Q: The target is an SDR family NAD(P)-dependent oxidoreductase from Bacteroidota.

Target sequence: MKNVLVTGANKGIGFEVAKQLAELGYFVFLGCRDLKKGLEAVDSLKELDILNVEALKIDVSDLASVREAASVLTSKIEVLDVLINAGSLESR

Starting antibody Fv, each chain numbered sequentially: VH: EVQLVESGGGLVQPGGSLRLSCSASGFTFSNHSMHWVRQVPGKGLVWISFTSHLGDNTAYADSVRGRFIISRDNAKNTLYLEMNNLRGEDTAVYYCARLAGSFNDWGQGTLVTVSS VL: DIQLTQSPDSLAVSLGERATINCKSSQSLLYIFSSYSVLNWYQQRPGQPPRLLIHWASFRASGVPDRFSGSGFGTDFTLTITSLQAEDVAIYYCQQGLNNVATFGQGTKLEIK

The two are predicted to dock like this:
């Protein structure tokens, strides 16, 4: 099973990307700066029978946050196969 | 505003049948699993049954398996509980509930009394 | 089957003081990669349906005062109520959300002494 991190994934394009990757069989770390919103998004997906997701607190604009998230991921998985920064996709 | 409104409770004799309904509004009903939970007056909450968001996966407490049937009609935003072969121990307030962490809502409950 | 056992069954606490309620699960409630426990806390005041207080073991539901807090991990969980108010008289339940069977603890009755 391949592991994916999608940042900015609690709503909008990021959420839809995370959902579709989970439906394709990837394990998706649903990254967002507000962990409570990330858990709400996980709850939404669990209710749709999409269980291969987990919330990850990450603020891509904050280096300390990025380092902490990397430490968390390293403790849980050996390889992150795909990184999608959905915040970039929604920036203008 | 999320609302869950149960109906169909009442007095029924042992061995009888009753059908509960729960009307849902204020959220996308077809995106959420639903539960029935009951409470004997003065006692604790007891989980009864679950149905998945499409109704294709169900689960029952052992005390009601084979007698109760959970179902849903997503076009009508309605959850159902068909209760058959009712017994005295089925006397309780029955709650319709959404129990998914941050999506958590309860109806007011409907009383079912099973008595001769 | 997951069993939830609360302690104590009842307690009486003075206004303004701290109440502590424990919930123990027979199985781990950790979700997937062991980050979060799927354990909820509910308040049920007399004559009312239950109200969610805490979800994911430690996150307060919307509108819940910050005097309510949850803690714990895996199998052992605690609900803490500080600065107890008269309106906190209720029965409190823990509930696991790990699987489709939404198991409840037996409840803990909180009274003002």
């Amino acid at each position: 099973m391949k592991n994916v991190l999608v940042t900015g994934a609690n709503k909008g394009i990021g959420f839809e990307v995370a959902k579709q990757l989970a439906e394709l069989g990837y394990f998706v770390f649903l990254g967002c700066r507000d962990l409570k919103k990330g858990l709400e998004a996980v709850d939404s997906l669990k209710e749709l029978d999409i269980l291969n997701v987990e919330a990850l607190k990450i603020d891509v604009s904050d280096l300390a946050s990025v380092r902490e998230a990397a430490s968390v991921l390293t403790s849980k998985i050996e390889v992150l196969d795909v990184l999608i920064n959905a915040g970039s996709l929604e920036s203008r | 505003e999320v609302q869950l409104v149960e109906s169909g409770g009442g007095l029924v004799q042992p061995g009888g049948s009753l059908r509960l309904s729960c009307s849902a509004s204020g959220f996308t009903f077809s995106n959420h699993s639903m539960h029935w939970v009951r409470q004997v007056p003065g006692k604790g909450l007891v989980w009864i049954s679950f149905t998945s968001h499409l109704g294709d996966n169900t689960a029952y407490a052992d005390s009601v398996r084979g007698r109760f049937i959970i179902s849903r009609d997503n076009a009508k935003n309605t959850l159902y509980l068909e209760m058959n072969n009712l017994r005295g121990e089925d006397t309780a307030v029955y709650y319709c509930a959404r129990l998914a962490g941050s999506f958590n809502d309860w109806g007011q409950g409907t009383l079912v009394t099973v008595s001769s | 089957d997951i069993q939830l056992t609360q302690s104590p069954d009842s307690l009486a606490v003075s206004l303004g003081e701290r109440a502590t309620i424990n919930c123990k699960s027979s199985q781990s409630l950790l979700y997937i990669f062991s980050s979060y426990s799927v354990l909820n806390w509910y308040q049920q005041r007399p004559g009312q349906p239950p109200r969610l207080l805490i979800h994911w073991a430690s996150f307060r539901a919307s509108g819940v005062p910050d005097r309510f807090s949850g803690s714990g991990f895996g199998t052992d969980f605690t609900l803490t109520i500080t600065s107890l108010q008269a309106e906190d008289v209720a029965i409190y339940y823990c509930q696991q959300g790990l699987n489709n069977v939404a198991t409840f603890g037996q409840g803990t009755k909180l009274e003002i002494k």

A: Every structure and binding outcome here is computed rather than measured.

Q: What does heavy H32→Y + heavy S52→K + light S35→D do?

A: Predicted binding is improved, making this the working design. Heavy K52 forms a salt bridge with target D49, which serine only grazed, a plausible source of the gain. Heavy Y32 still lies against target E47, without histidine's hydrogen bond. Light D35 gives up hydrogen bonds to target E54 and K76.

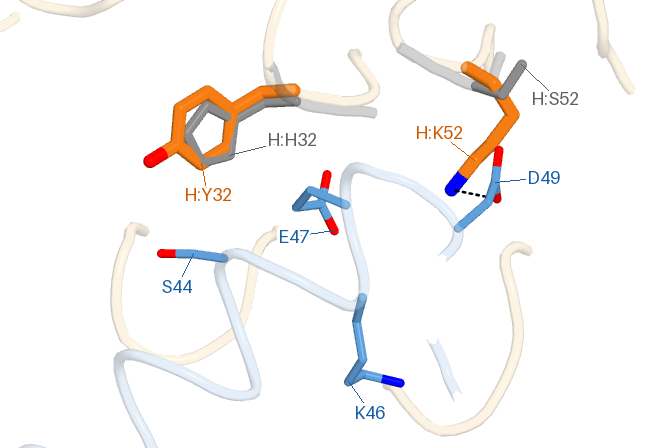
Heavy H32→Y + heavy S52→K near target E47 and D49, with old side chains gray, new ones orange and target residues blue. Each close-up shows one of several predicted models, with close polar atoms joined by dashes; the description keeps to bonds found in a majority of the models.

Q: And heavy Y32→W + light Y31→L + light F59→K?

A: Predicted binding is greatly reduced, with no reliable placement on the target. Light Y31 lay against target V42 and K46, and light F59 against target L35, K36 and L39. Losing both rings may strip away important nonpolar contact.

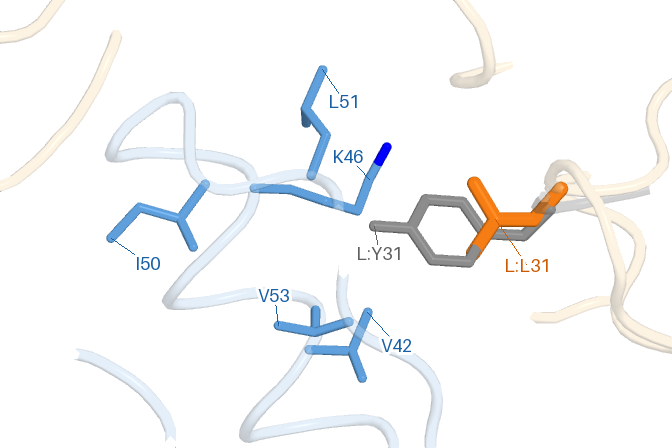
Light Y31→L, overlaid on the earlier pose, near target V42, K46 and L51.

Q: What about heavy S33→N + heavy K52→S + light A102→G?

A: This variant is predicted to bind much more weakly. The salt bridge from heavy K52 to target D49 disappears, a likely cost. Heavy N33 keeps the backbone hydrogen bond to target E47 but lacks serine's side-chain bond. Light 102 makes no lasting contact either way.

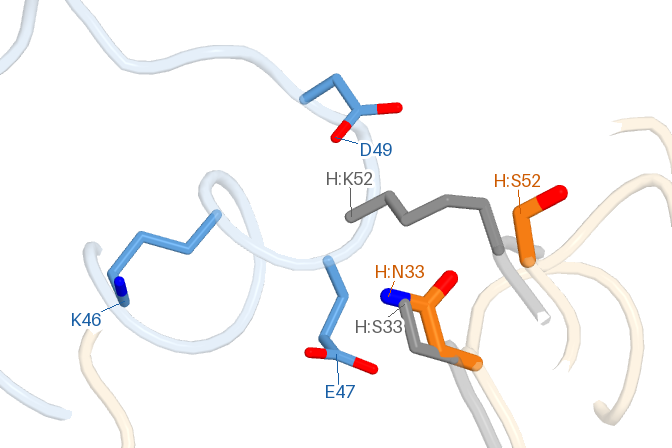
Heavy S33→N + heavy K52→S near target K46, E47 and D49.

Q: How does heavy A100→R + light D35→N + light Y36→H fare?

A: It is a far poorer predicted binder, and its position is uncertain. Arginine may be too bulky where heavy A100 sat against target E47, despite the favorable charge. Histidine may cover target L35 and L39 less well than light Y36 did.

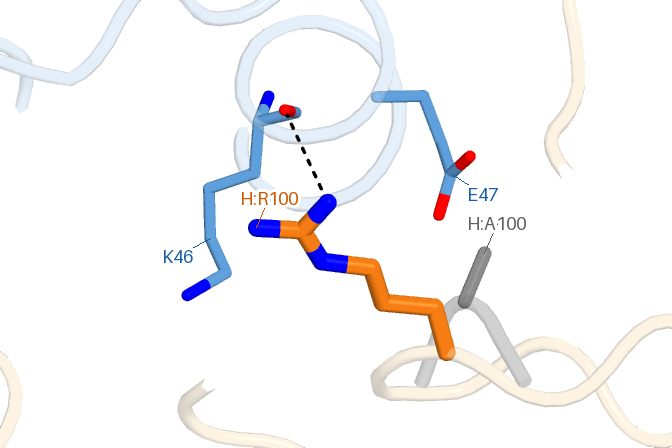
Heavy A100→R near target K46 and E47.

Q: Next, heavy Y32→E + light F33→R + light Y36→R?

A: These edits are predicted to weaken binding sharply, leaving no dependable pose. Judging from the old contacts, they would put an acid beside target E47 and a charge against the nonpolar target L35 and L39.

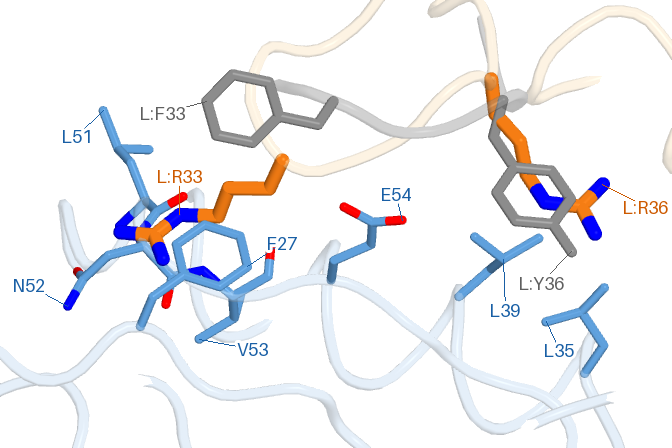
Light F33→R + light Y36→R, overlaid on the earlier pose, near target F27, L35, L39 and E54.

Q: What follows from heavy A100→T + light Y31→Q + light L98→I?

A: Predicted binding is much reduced. Light Q31 hydrogen-bonds to target K46 but loses tyrosine's contact with target V42 and its bond to the target L51 backbone. Heavy T100 gains a hydrogen bond to target E47, yet the new polar contacts apparently cannot compensate.

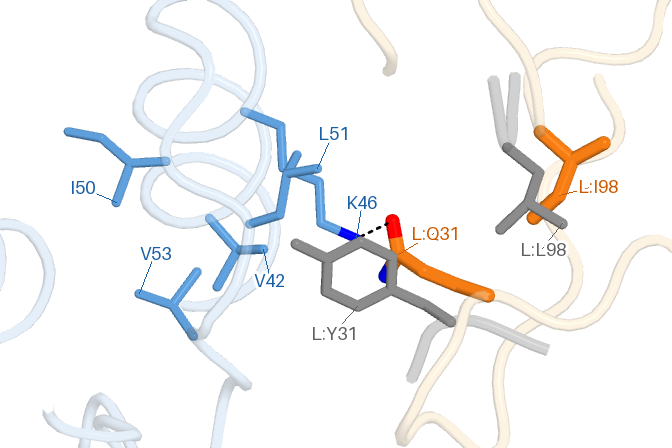
Light Y31→Q + light L98→I near target V42, K46 and L51.

Q: And heavy N31→V + heavy S33→L + light L98→M?

A: The result is a much poorer predicted binder. Heavy V31 only brushes target L48, where asparagine rested, and heavy L33 cannot make serine's side-chain bond to target E47. Heavy H53 also loses both target residues, suggesting a disturbed patch.

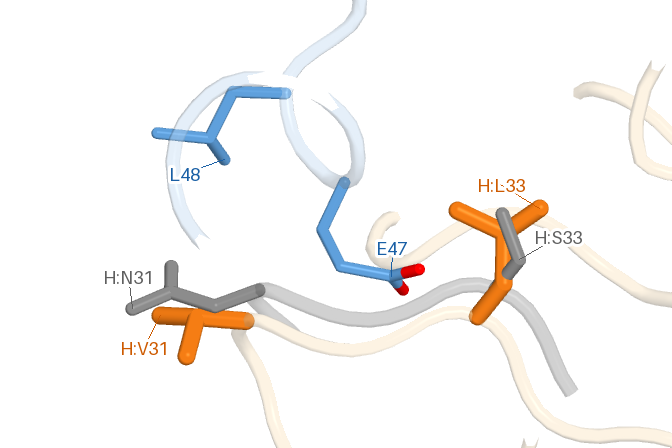
Heavy S33→L + heavy N31→V near target E47 and L48.

Q: What does heavy S33→R + heavy S102→I + light F59→I bring?

A: It is predicted to bind far more weakly, although heavy R33 forms a salt bridge with target D49. Side-chain hydrogen bonds from heavy 33 to target E47 and heavy 102 to target D43 vanish, and light I59 misses target L35, which phenylalanine reached.

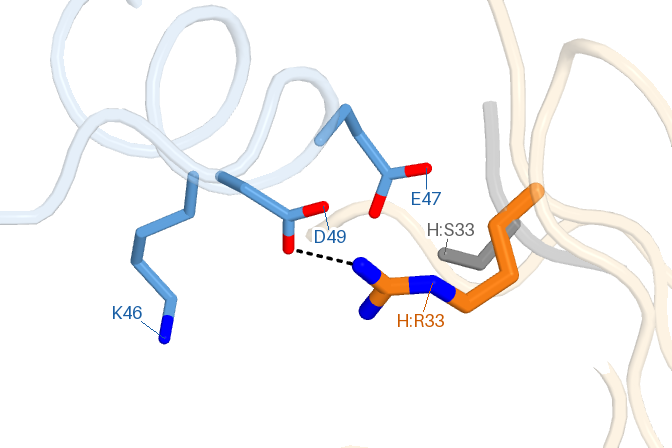
Heavy S33→R near target K46, E47 and D49.

Q: How about heavy N57→R + heavy F103→E + light H55→F?

A: This combination is predicted to strengthen binding and becomes the working design. Heavy 57, previously out of contact, adds a salt bridge to target D49. Light F55, a framework residue, settles against target K36 and E40. Together these may outweigh the losses: heavy E103 leaves target E40 and D43, heavy S33 loses its side-chain bond, and heavy S102 shifts its hydrogen bonding from target D43 to E40.

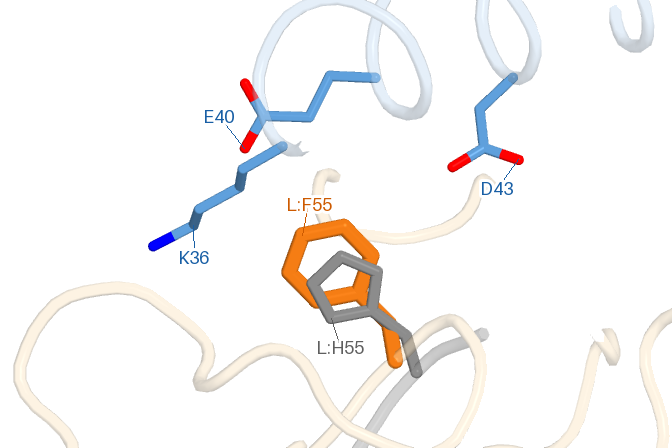
Light H55→F near target K36, E40 and D43.

Q: What happens with heavy D56→S + light N100→D + light V101→S?

A: Predicted binding is essentially unchanged, so the working design stays. Heavy S56 removes a negative charge near target D49, without evident net benefit. Neither light position holds a contact before or after.

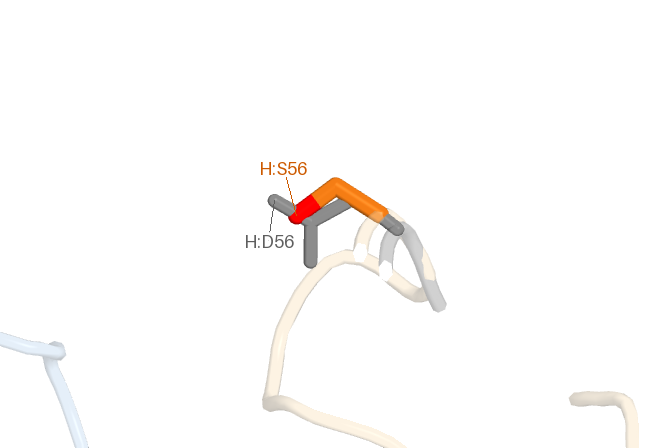
Heavy D56→S, with no target residue close enough to draw.

Q: And heavy S33→D + light Y36→I + light G97→P?

A: Predicted binding is sharply reduced, and no trustworthy pose emerges. Aspartate could repel target E47, and isoleucine lacks the ring that covered target L35 and L39. Proline may distort the light 97 backbone, which hydrogen-bonded to target K46.

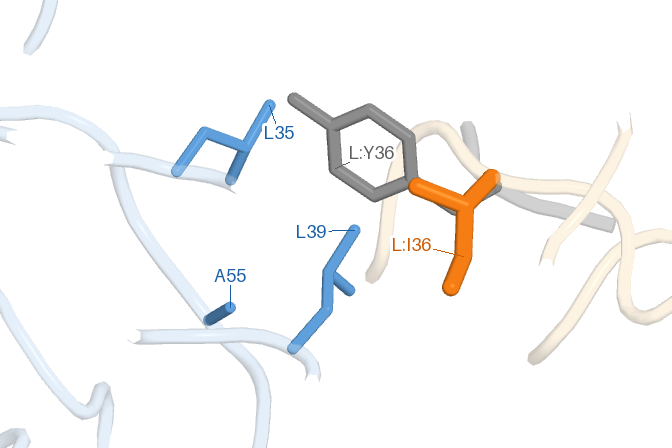
Light Y36→I, overlaid on the earlier pose, near target L35, L39 and A55.

Q: What of heavy G101→N + heavy S102→R + light F55→H?

A: Much weaker binding is predicted, with the placement unresolved. Larger side chains may crowd the spot where heavy G101 skimmed target D43 and heavy S102 bonded to target E40. The phenylalanine against target K36 and E40 also goes.

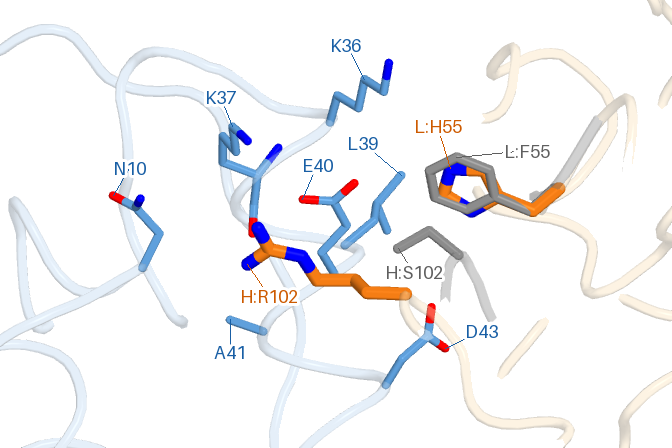
Heavy S102→R + light F55→H, overlaid on the earlier pose, near target K36, E40 and D43.

Q: How does heavy G101→N + light L30→S + light F59→Y turn out?

A: It is a far poorer predicted binder. Heavy N101 gains a hydrogen bond to target D43, but heavy S102 loses its bond to target E40. Light Y59 loses target L35, and light Y31 loses target V42. Light 30 has no lasting contact, though it could support its loop.

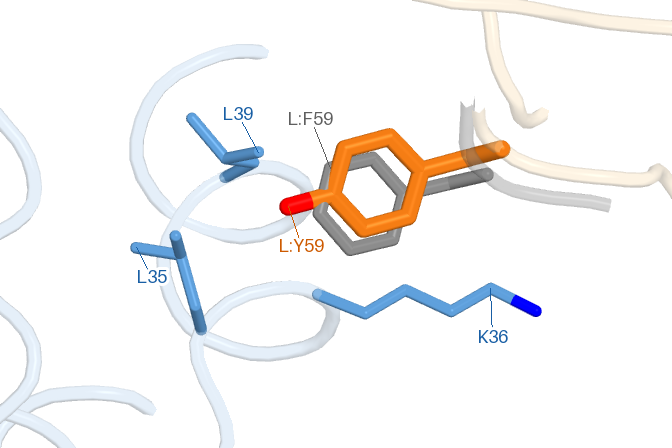
Light F59→Y near target L35, K36 and L39.

Q: What about heavy D56→S + light I32→G + light V38→A?

A: This variant is predicted to bind more tightly and becomes the working design. The like charge near target D49 goes, as do light 32's contact with target F27 and light 38's faint one with target K46. Meanwhile, light Y36 reaches target A55 and the light L98 backbone bonds to target K46. Smaller side chains may let the loops settle, since heavy D56→S brought no gain in its earlier round.

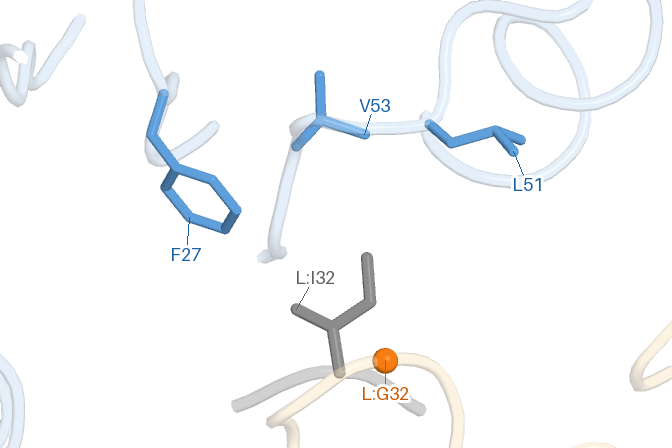
Light I32→G near target F27, L51 and V53.

Q: And heavy L99→W + light F33→Y + light F55→V?

A: Predicted binding is greatly reduced. Light Y33 meets target F27, but light V55 loses target K36 and E40. Heavy W99, like leucine, only grazes target E47; its bulk might explain why heavy N31, K52 and H53 lose contacts.

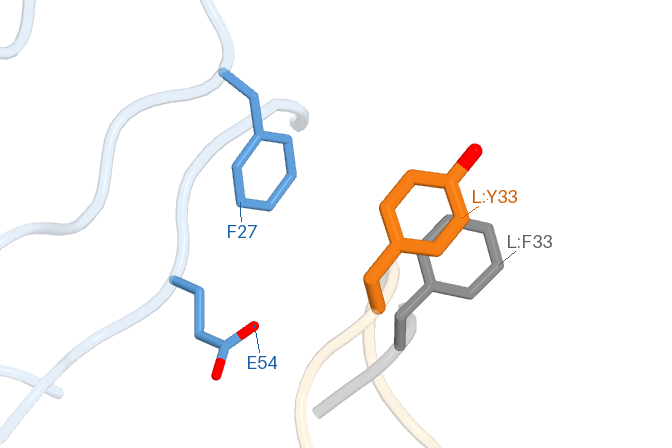
Light F33→Y near target F27 and E54.

Q: Which design is best overall?

A: The working design from round 14, a far better predicted binder than the start, with a confidently modelled interface. It carries heavy H32→Y + S52→K + D56→S + N57→R + F103→E and light I32→G + S35→D + V38→A + H55→F.

Final sequence: VH: EVQLVESGGGLVQPGGSLRLSCSASGFTFSNYSMHWVRQVPGKGLVWISFTKHLGSRTAYADSVRGRFIISRDNAKNTLYLEMNNLRGEDTAVYYCARLAGSENDWGQGTLVTVSS VL: DIQLTQSPDSLAVSLGERATINCKSSQSLLYGFSDYSALNWYQQRPGQPPRLLIFWASFRASGVPDRFSGSGFGTDFTLTITSLQAEDVAIYYCQQGLNNVATFGQGTKLEIK

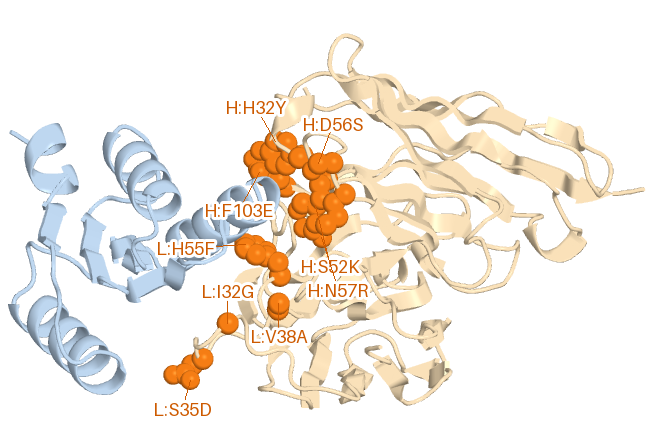
The final complex, target pale blue and binder pale orange, with side chains that differ from the start as orange spheres.

Q: What does this target want from a binder?

A: Edits came in groups, so individual credit is inferred. The predictions favor positive side chains at heavy 52 and 57, pairing with target D49. They favor aromatic rings along the target helix: light Y36 and F59 on target L35 and L39, light Y31 on target V42 and K46, light F55 on target K36 and E40, and light W56 on target L39, V42 and D43.

Small residues suit heavy 33 and 100–102, beside target E40, D43 and E47, while heavy N31, Y32 and H53 cover target E47 and L48. The backbone of light 97–99 holds target K46.

The predictions argue against replacing those rings, enlarging the small residues, or placing acids beside target E47. A new salt bridge or hydrogen bond may not repay the fit it costs.